# Fitting a helical minibinder to an Aha1-like domain

A protein surface that mixes hydrophobic side chains with charged ones poses a chemical problem: a binder must cover the greasy patches without stripping water from charges that it leaves unpaired. The target here, an Activator of Hsp90 ATPase homologue 1/2-like C-terminal domain-containing protein from Pseudomonadota, presented such a surface on a β-sheet and its neighbouring loops.

Target sequence: MENSKNSEDGQGSQGSQGSEASSPQERPSVNFIRHYKAPPEKVWRAWTDPQALVRWFGPDPESVVSVADLDVRVGGRYHIRFGAPGGEVHDVSGVYQEVVPSEKLVFSWAWKSTPERVSQVTVMLRPWDGGTKLIFVHEKFFDQAARDSHNQGWTGAFARLDLLFT

The starting design was a 69-residue minibinder that laid its second helix against the sheet.

Starting sequence: SLSPEEARIILIIAKKKLIKYYIDRIKALYRRLGKHYKGSPKAIEAEDMVWLVKTLAMIATKRLSDAEA

This is the structural model for those sequences.
């Protein structure tokens, strides 16, 4: 079963220009840009350290991470299980494709309920004004509905990530 | 006449060139906007857009290079 609650949530207000029209089969992407006061190493740990990731990951404030297995190396796998108490449980997993500490993380993304729908996340970090600029790109969605649902879920997750660095 | 493989490689090269052409134009636009709005939050937004456009171009180019292999 598709993880409909995670897929159905909110509009992404963070999206800049979407994907460019260069091919009839081009799929839209989800994009976020963030400026954090925290240094790149701390922002990196929020994505790569299970103890930090569990504090923010999920589309809603009530989301709870019950599994965060992160083998952060090229070819390593990750698995995150989360959901609201009493609600549906969601499982996402994938493979780390690029790992450049405190600079760049690229990994595949697929839900347990639809493992054939593989997408890709790129997170890039740079020092900026004493803190960190972050770019997030999630692409290769199955269709527009998948893109919009993920944009909504990530909007909620980034709101939580923003609070981690206040 | 071109083999199917030769046609595929030529198309990949053409796509890479189009990506570069349009990305250079878009970056130049945002850089001009950054100069126009210097000293305001809009200049920061323009700078962010240059970085986003470069990131998206890098990703698209890598996908084409992977397909070339």
């Amino acid at each position: 079963m598709e993880n409909s609650k995670n897929s159905e949530d909110g509009q992404g207000s963070q999206g800049s220009q979407g994907s460019e029209a260069s091919s009839p089969q081009e799929r839209p992407s989800v994009n976020f840009i963030r400026h954090y006061k925290a240094p790149p190493e701390k922002v990196w740990r929020a994505w790569t350290d299970p103890q930090a990731l569990v504090r923010w990951f999920g589309p809603d404030p009530e989301s709870v991470v019950s599994v965060a297995d992160l083998d952060v190396r090229v070819g390593g796998r990750y698995h995150i299980r989360f959901g609201a108490p009493g609600g549906e449980v969601h499982d996402v997993s994938g493979v780390y494709q690029e790992v450049v500490p405190s600079e760049k993380l690229v990994f595949s993304w697929a839900w347990k309920s639809t493992p054939e729908r593989v997408s890709q996340v790129t997170v890039m970090l740079r020092p900026w004004d004493g803190g960190t600029k972050l770019i997030f790109v999630h692409e290769k969605f199955f269709d527009q509905a998948a893109r919009d649902s993920h944009n909504q879920g990530w909007t909620g997750a980034f709101a939580r990530l923003d609070l981690l660095f206040t | 006449s071109l083999s199917p493989e030769e046609a595929r490689i030529i198309l990949i090269i053409a796509k890479k060139k189009l990506i570069k052409y349009y990305i250079d134009r878009i970056k130049a636009l945002y850089r001009r906007l950054g100069k126009h709005y210097k000293g305001s939050p809009k200049a920061i937004e323009a700078e962010d857009m240059v970085w986003l456009v470069k990131t998206l171009a890098m990703i698209a180019t890598k996908r084409l290079s992977d397909a070339e292999a």

All structures were computed, and whether binding rose or fell was a prediction that no experiment checked. Each mutant of the binder was made from the best design so far and compared with it.

## The second helix on the sheet

The first mutation, T55L, replaced a threonine that rested on the target's Met124 and Ile135. Predicted affinity decreased sharply, and Thr55 stayed. The mutant could not be placed reliably on the target, so its contacts were unknown, but leucine may have been too long for the space between helix and sheet.

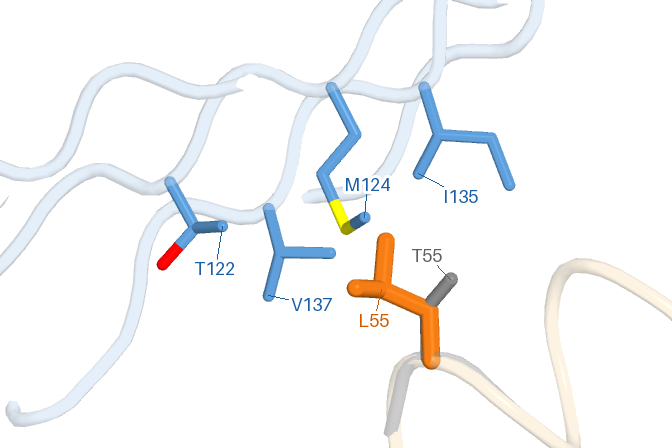
T55L laid onto the earlier design's pose, with the old side chain in gray, the new one in orange, and target residues Thr122, Met124, Ile135 and Val137 in blue. Only one of the repeated predictions is pictured each time, with dashes for its possible hydrogen bonds; only those that persist from model to model count as bonds in the text.

Next door, L56K put a lysine in place of a leucine that touched the target's Val137. Predicted affinity increased, making this the best design so far. Lys56 still lay against Val137 and added a salt bridge to target Glu26 and a hydrogen bond to target Ser29. Its hydrocarbon stem probably stood in for leucine while its charged tip reached polar partners. The binder also shifted, pairing its Arg25 with target Glu26, bringing its Arg63 near target Arg27 and loosening the packing of its Trp51.

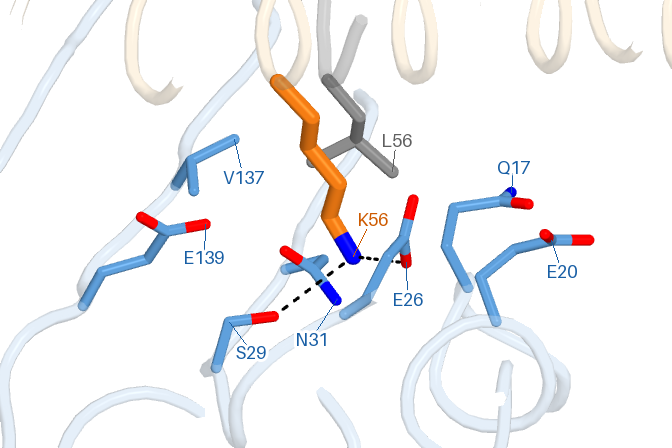
L56K with target residues including Glu26, Ser29, Asn31 and Val137.

I44M and I59V together changed an isoleucine that lay on target Trp128 and another that lay on target Thr122 and Val137. A large decrease in predicted affinity followed, and neither was kept. No dependable binding geometry emerged. Either mutation could have spoiled a hydrophobic fit, but their effects could not be separated.

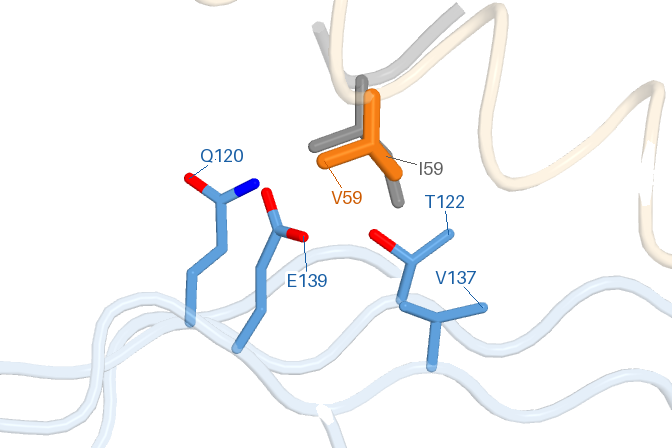
I59V with target residues Gln120, Thr122, Val137 and Glu139.

D48T replaced an aspartate that touched the target's Ile33, hydrogen-bonded to its His35 and formed a salt bridge with its Lys133. Predicted affinity decreased greatly, so Asp48 remained. Again the complex could not be modelled with confidence. A neutral threonine presumably could not replace a carboxylate that served both polar partners.

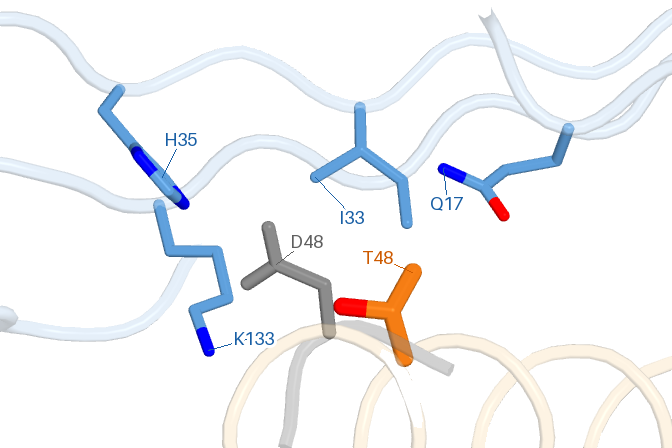
D48T laid onto the earlier design's pose, with target residues Gln17, Ile33, His35 and Lys133.

## The hydrophobic patch and its rim

The next mutant combined W51D and R63D. The binder's Trp51 had leaned on target Arg126 and Ile135, while its Arg63 paired with target Glu139 but sat near the like charge of target Arg27. Predicted affinity increased, and both mutations were carried forward. Asp51 formed salt bridges with the target's Arg126 and Lys133 while still touching Ile135, and Asp63 paired with the target's Arg27 and Lys140. Acids seemed to suit these basic surroundings, although neither mutation could be credited alone.

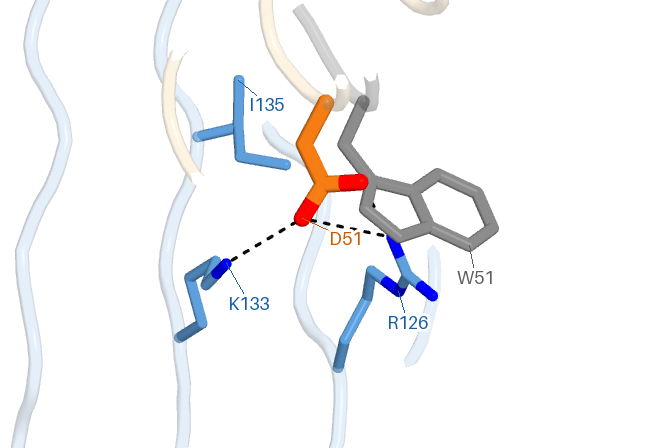
W51D with target residues Arg126, Lys133 and Ile135.

I44W and T55I enlarged side chains that touched target Trp128 and Ile135, respectively. The pair decreased predicted affinity and was dropped. Trp44 still met Trp128, and Ile55 reached target Met124 as well as Ile135. These contacts did not explain the loss, though extra bulk at either position may have fitted poorly.

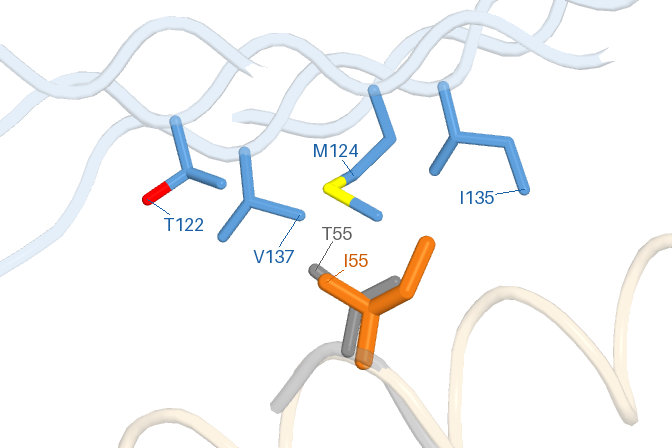
T55I with target residues Thr122, Met124, Ile135 and Val137.

T55V exchanged the threonine on target Ile135 for a nonpolar residue of nearly the same shape. Predicted affinity was essentially unchanged, and Thr55 was retained. Valine touched both Met124 and Ile135 of the target. Taken with the leucine result, this suggested that compact shape mattered more here than the hydroxyl group.

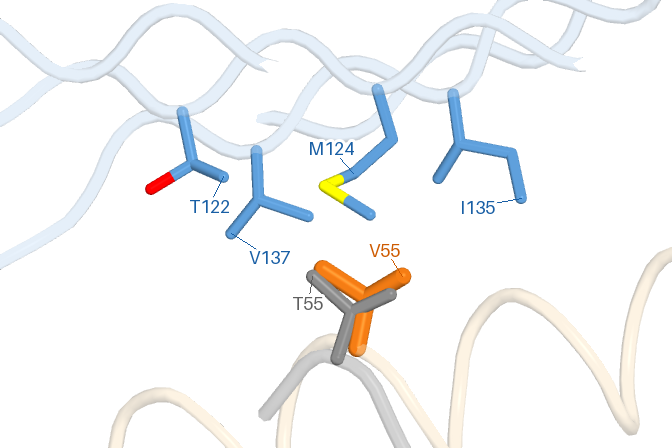
T55V with target residues Thr122, Met124, Ile135 and Val137.

I44F put an aromatic ring where isoleucine had met the target's Trp128. Predicted affinity decreased, leaving Ile44 in place. Phe44 made no lasting contact with the target, so the rigid ring probably could not reproduce the fit of the branched side chain.

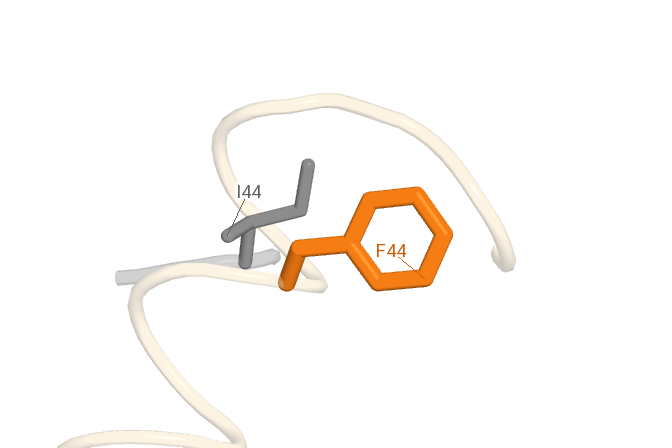
I44F, with the old binder laid onto the new pose.

## Outlying positions and the target's N-terminal loop

R32E reversed a charge on the binder's first helix, where the arginine had no persistent contact with the target. Predicted affinity increased greatly, and this mutant became the best design so far. Glu32 had no steady partner on the target either, but contacts changed elsewhere. The binder's Leu18 now packed against target Glu26, its Tyr22 hydrogen-bonded to that glutamate, and its Tyr21 moved its hydrogen bond from Glu26 to target Ser22. Binder Asp63 lost its salt bridge to target Arg27. The mutation may have helped the first helix settle against the loop, although the contacts did not show how.

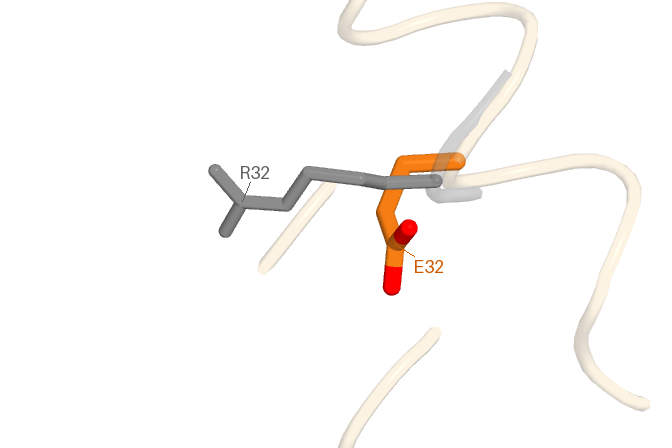
R32E on the binder's first helix.

D24K made the opposite charge reversal on the same helix, at an aspartate that also lacked a steady target partner. Predicted affinity held about level, and the mutation was not kept. Lys24 did not engage the target, and the hydrogen bond from binder Tyr21 to target Ser22 disappeared at little apparent cost.

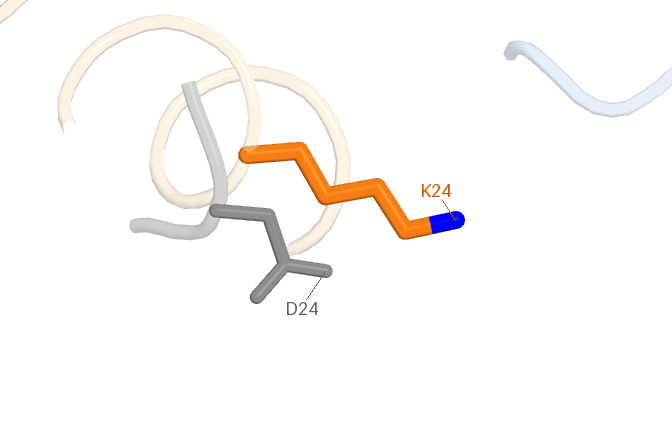
D24K on the binder's first helix.

On the second helix, T61Q lengthened a side chain that made no regular contact with the target. There was no appreciable change in predicted affinity, so Thr61 stayed. Gln61 found no partner, and binder Tyr21 again let go of target Ser22, a further sign that this bond was dispensable.

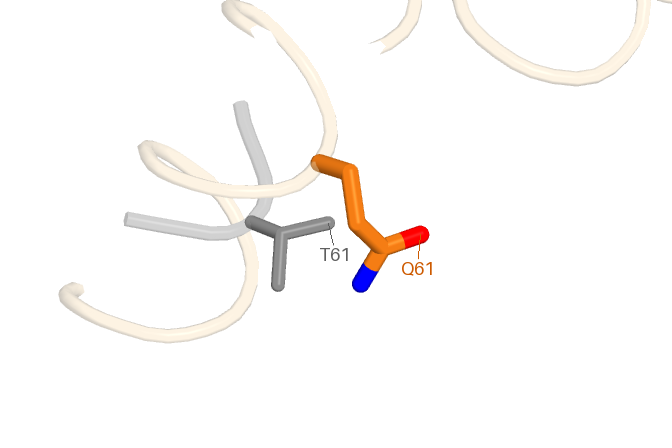
T61Q on the binder's second helix.

R25L replaced a first-helix arginine that only grazed the target's Ser19 and Glu26. Predicted affinity decreased steeply, and the mutant was set aside. Leu25 made no lasting target contact, binder Leu18 lost its packing on Glu26, and binder Tyr21 and Tyr22 lost their hydrogen bonds to the loop. The positive charge may have helped hold this acidic loop near the helix despite so little direct contact.

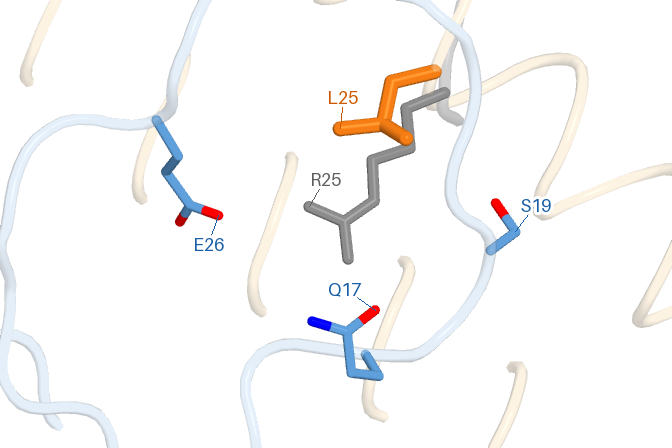
R25L with target residues Gln17, Ser19 and Glu26.

R31K swapped one basic residue for another at a first-helix position with no stable target contact. Predicted affinity stayed about the same, and Arg31 was retained. Lys31 likewise left the target alone, consistent with a conservative change outside the interface.

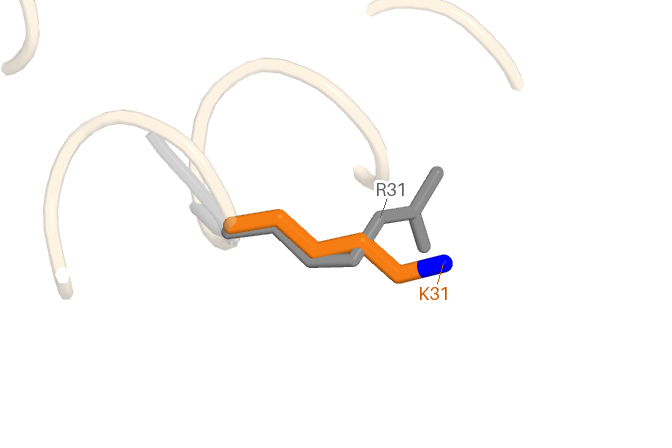
R31K on the binder's first helix.

## Contacts across the sheet and loop

I44A and D48H altered both the isoleucine on target Trp128 and the aspartate that engaged target Ile33, His35 and Lys133. The result was a large decrease in predicted affinity, and neither was adopted. Ala44 no longer reached Trp128, while His48 touched Ile33 without the hydrogen bond or salt bridge. Binder Leu52 also left Ile33, although binder Thr55 gained contact with target Val137. Either mutation could have contributed to the decrease.

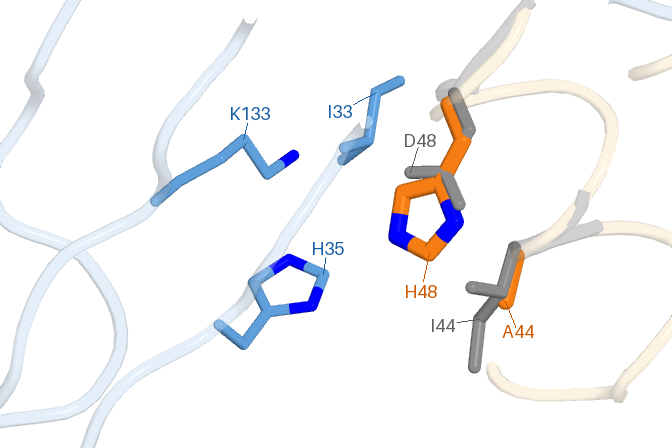
D48H and I44A, with the old binder laid onto the new pose and target residues Ile33, His35 and Lys133.

L18Y changed a first-helix leucine that nestled against the target's Gln25 and Glu26. Predicted affinity decreased strongly, so Leu18 stayed. Tyr18 merely brushed target Pro24 and Gln25, and binder Tyr22 lost its hold on Glu26. Binder Tyr21 switched from target Ser22 back to Glu26, and binder Asp63 regained target Arg27, evidently without compensating. The larger ring probably disturbed the seating of the loop.

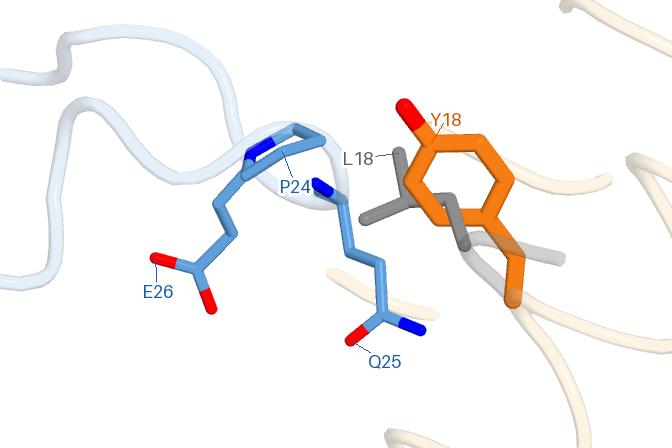
L18Y with target residues Pro24, Gln25 and Glu26.

D48P and D63Q removed the acid that bonded to target His35 and Lys133 and the acid that paired with target Lys140. Together they decreased predicted affinity greatly and were discarded. Pro48 made only glancing contact with target Ile33, and Gln63 traded its salt bridge for a hydrogen bond to target Glu139. The lost charge pairs were a likely cause, and proline may also have distorted the helix, but each mutation's share was unknown.

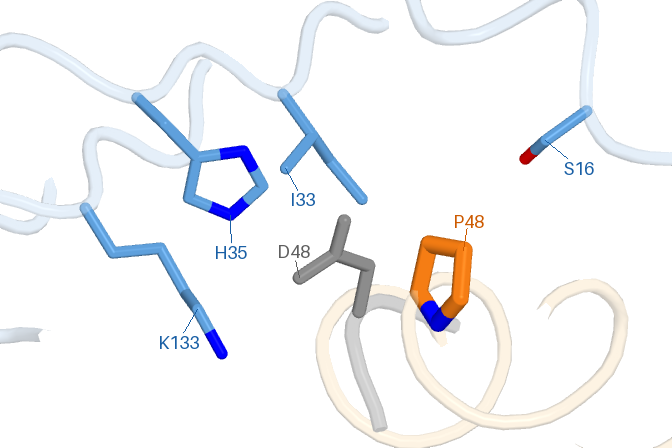
D48P with target residues Ser16, Ile33, His35 and Lys133.

D48L placed a nonpolar side chain of similar shape where the aspartate met target Ile33, His35 and Lys133. Predicted affinity decreased sharply, and Asp48 was kept. Leu48 preserved the packing on Ile33 but neither polar bond, while binder Leu52 and Lys56 lost their packing on target Ile33 and Val137, respectively. Like the other replacements at this position, it pointed to a need for the carboxylate.

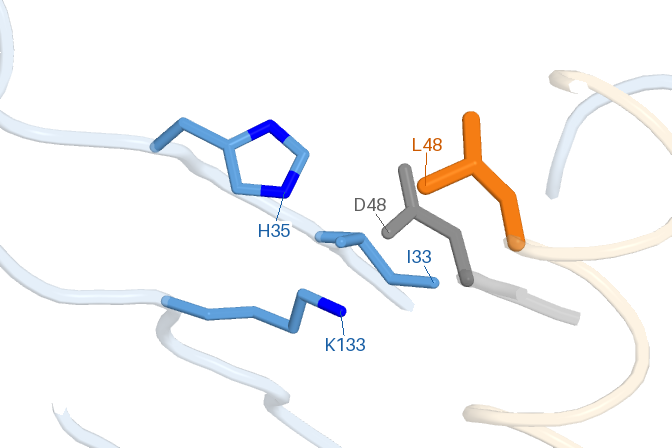
D48L with target residues Ile33, His35 and Lys133.

K56E reversed the charge of a lysine that paired with the target's Glu26, hydrogen-bonded to its Ser29 and Asn31, and lay on its Val137. Predicted affinity decreased by a wide margin, and Lys56 remained. Glu56 only skimmed Ser29 and Asn31, and binder Leu18 and Tyr21 lost loop contacts. Repulsion from Glu26 probably pushed the loop away.

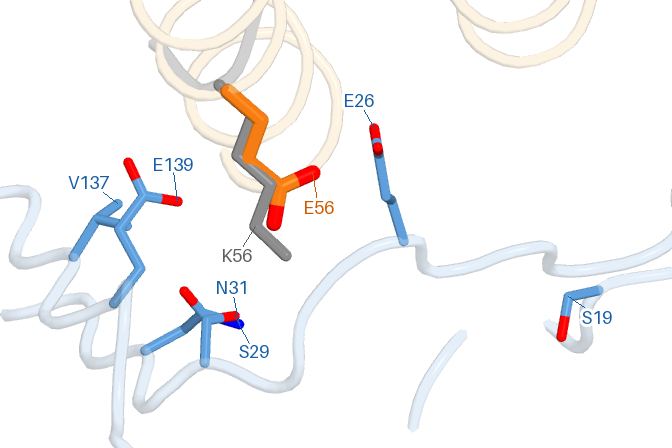
K56E with target residues including Glu26, Ser29, Asn31 and Val137.

## The whole interface

The best design overall carried R32E, W51D, L56K and R63D. Its predicted affinity was far higher than that of the start, and its interface was modelled with confidence.

Final sequence: SLSPEEARIILIIAKKKLIKYYIDRIKALYRELGKHYKGSPKAIEAEDMVDLVKTKAMIATKDLSDAEA

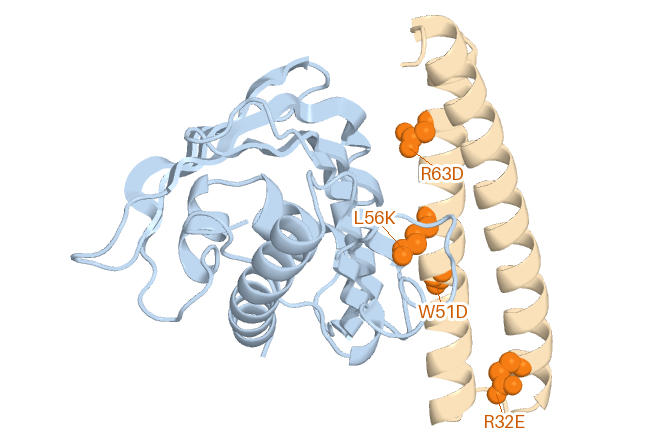
The final complex, with the target in pale blue, the binder in pale orange and the side chains that differ from the start as orange spheres.

Across the sheet and its edge, the predictions favored a helix with modestly sized packing residues: binder Ile44 on target Trp128, Leu52 on target Asn31 and Ile33, threonine or valine at position 55 on target Ile135, and Ile59 on target Thr122 and Val137. Around these they favored complementary charges, most clearly binder Asp48 facing target His35 and Lys133, and binder Lys56 facing target Glu26. Aspartates at binder positions 51 and 63, near target Lys133 and Lys140, were favored as a pair.

On the binder's first helix, the predictions preferred Leu18 and a basic Arg25 beside the target's N-terminal loop, with Glu32 apparently helping indirectly. They argued against an aromatic ring at binder position 18 or 44, leucine at 25 or 55, loss of the acid at 48, and a negative charge at 56.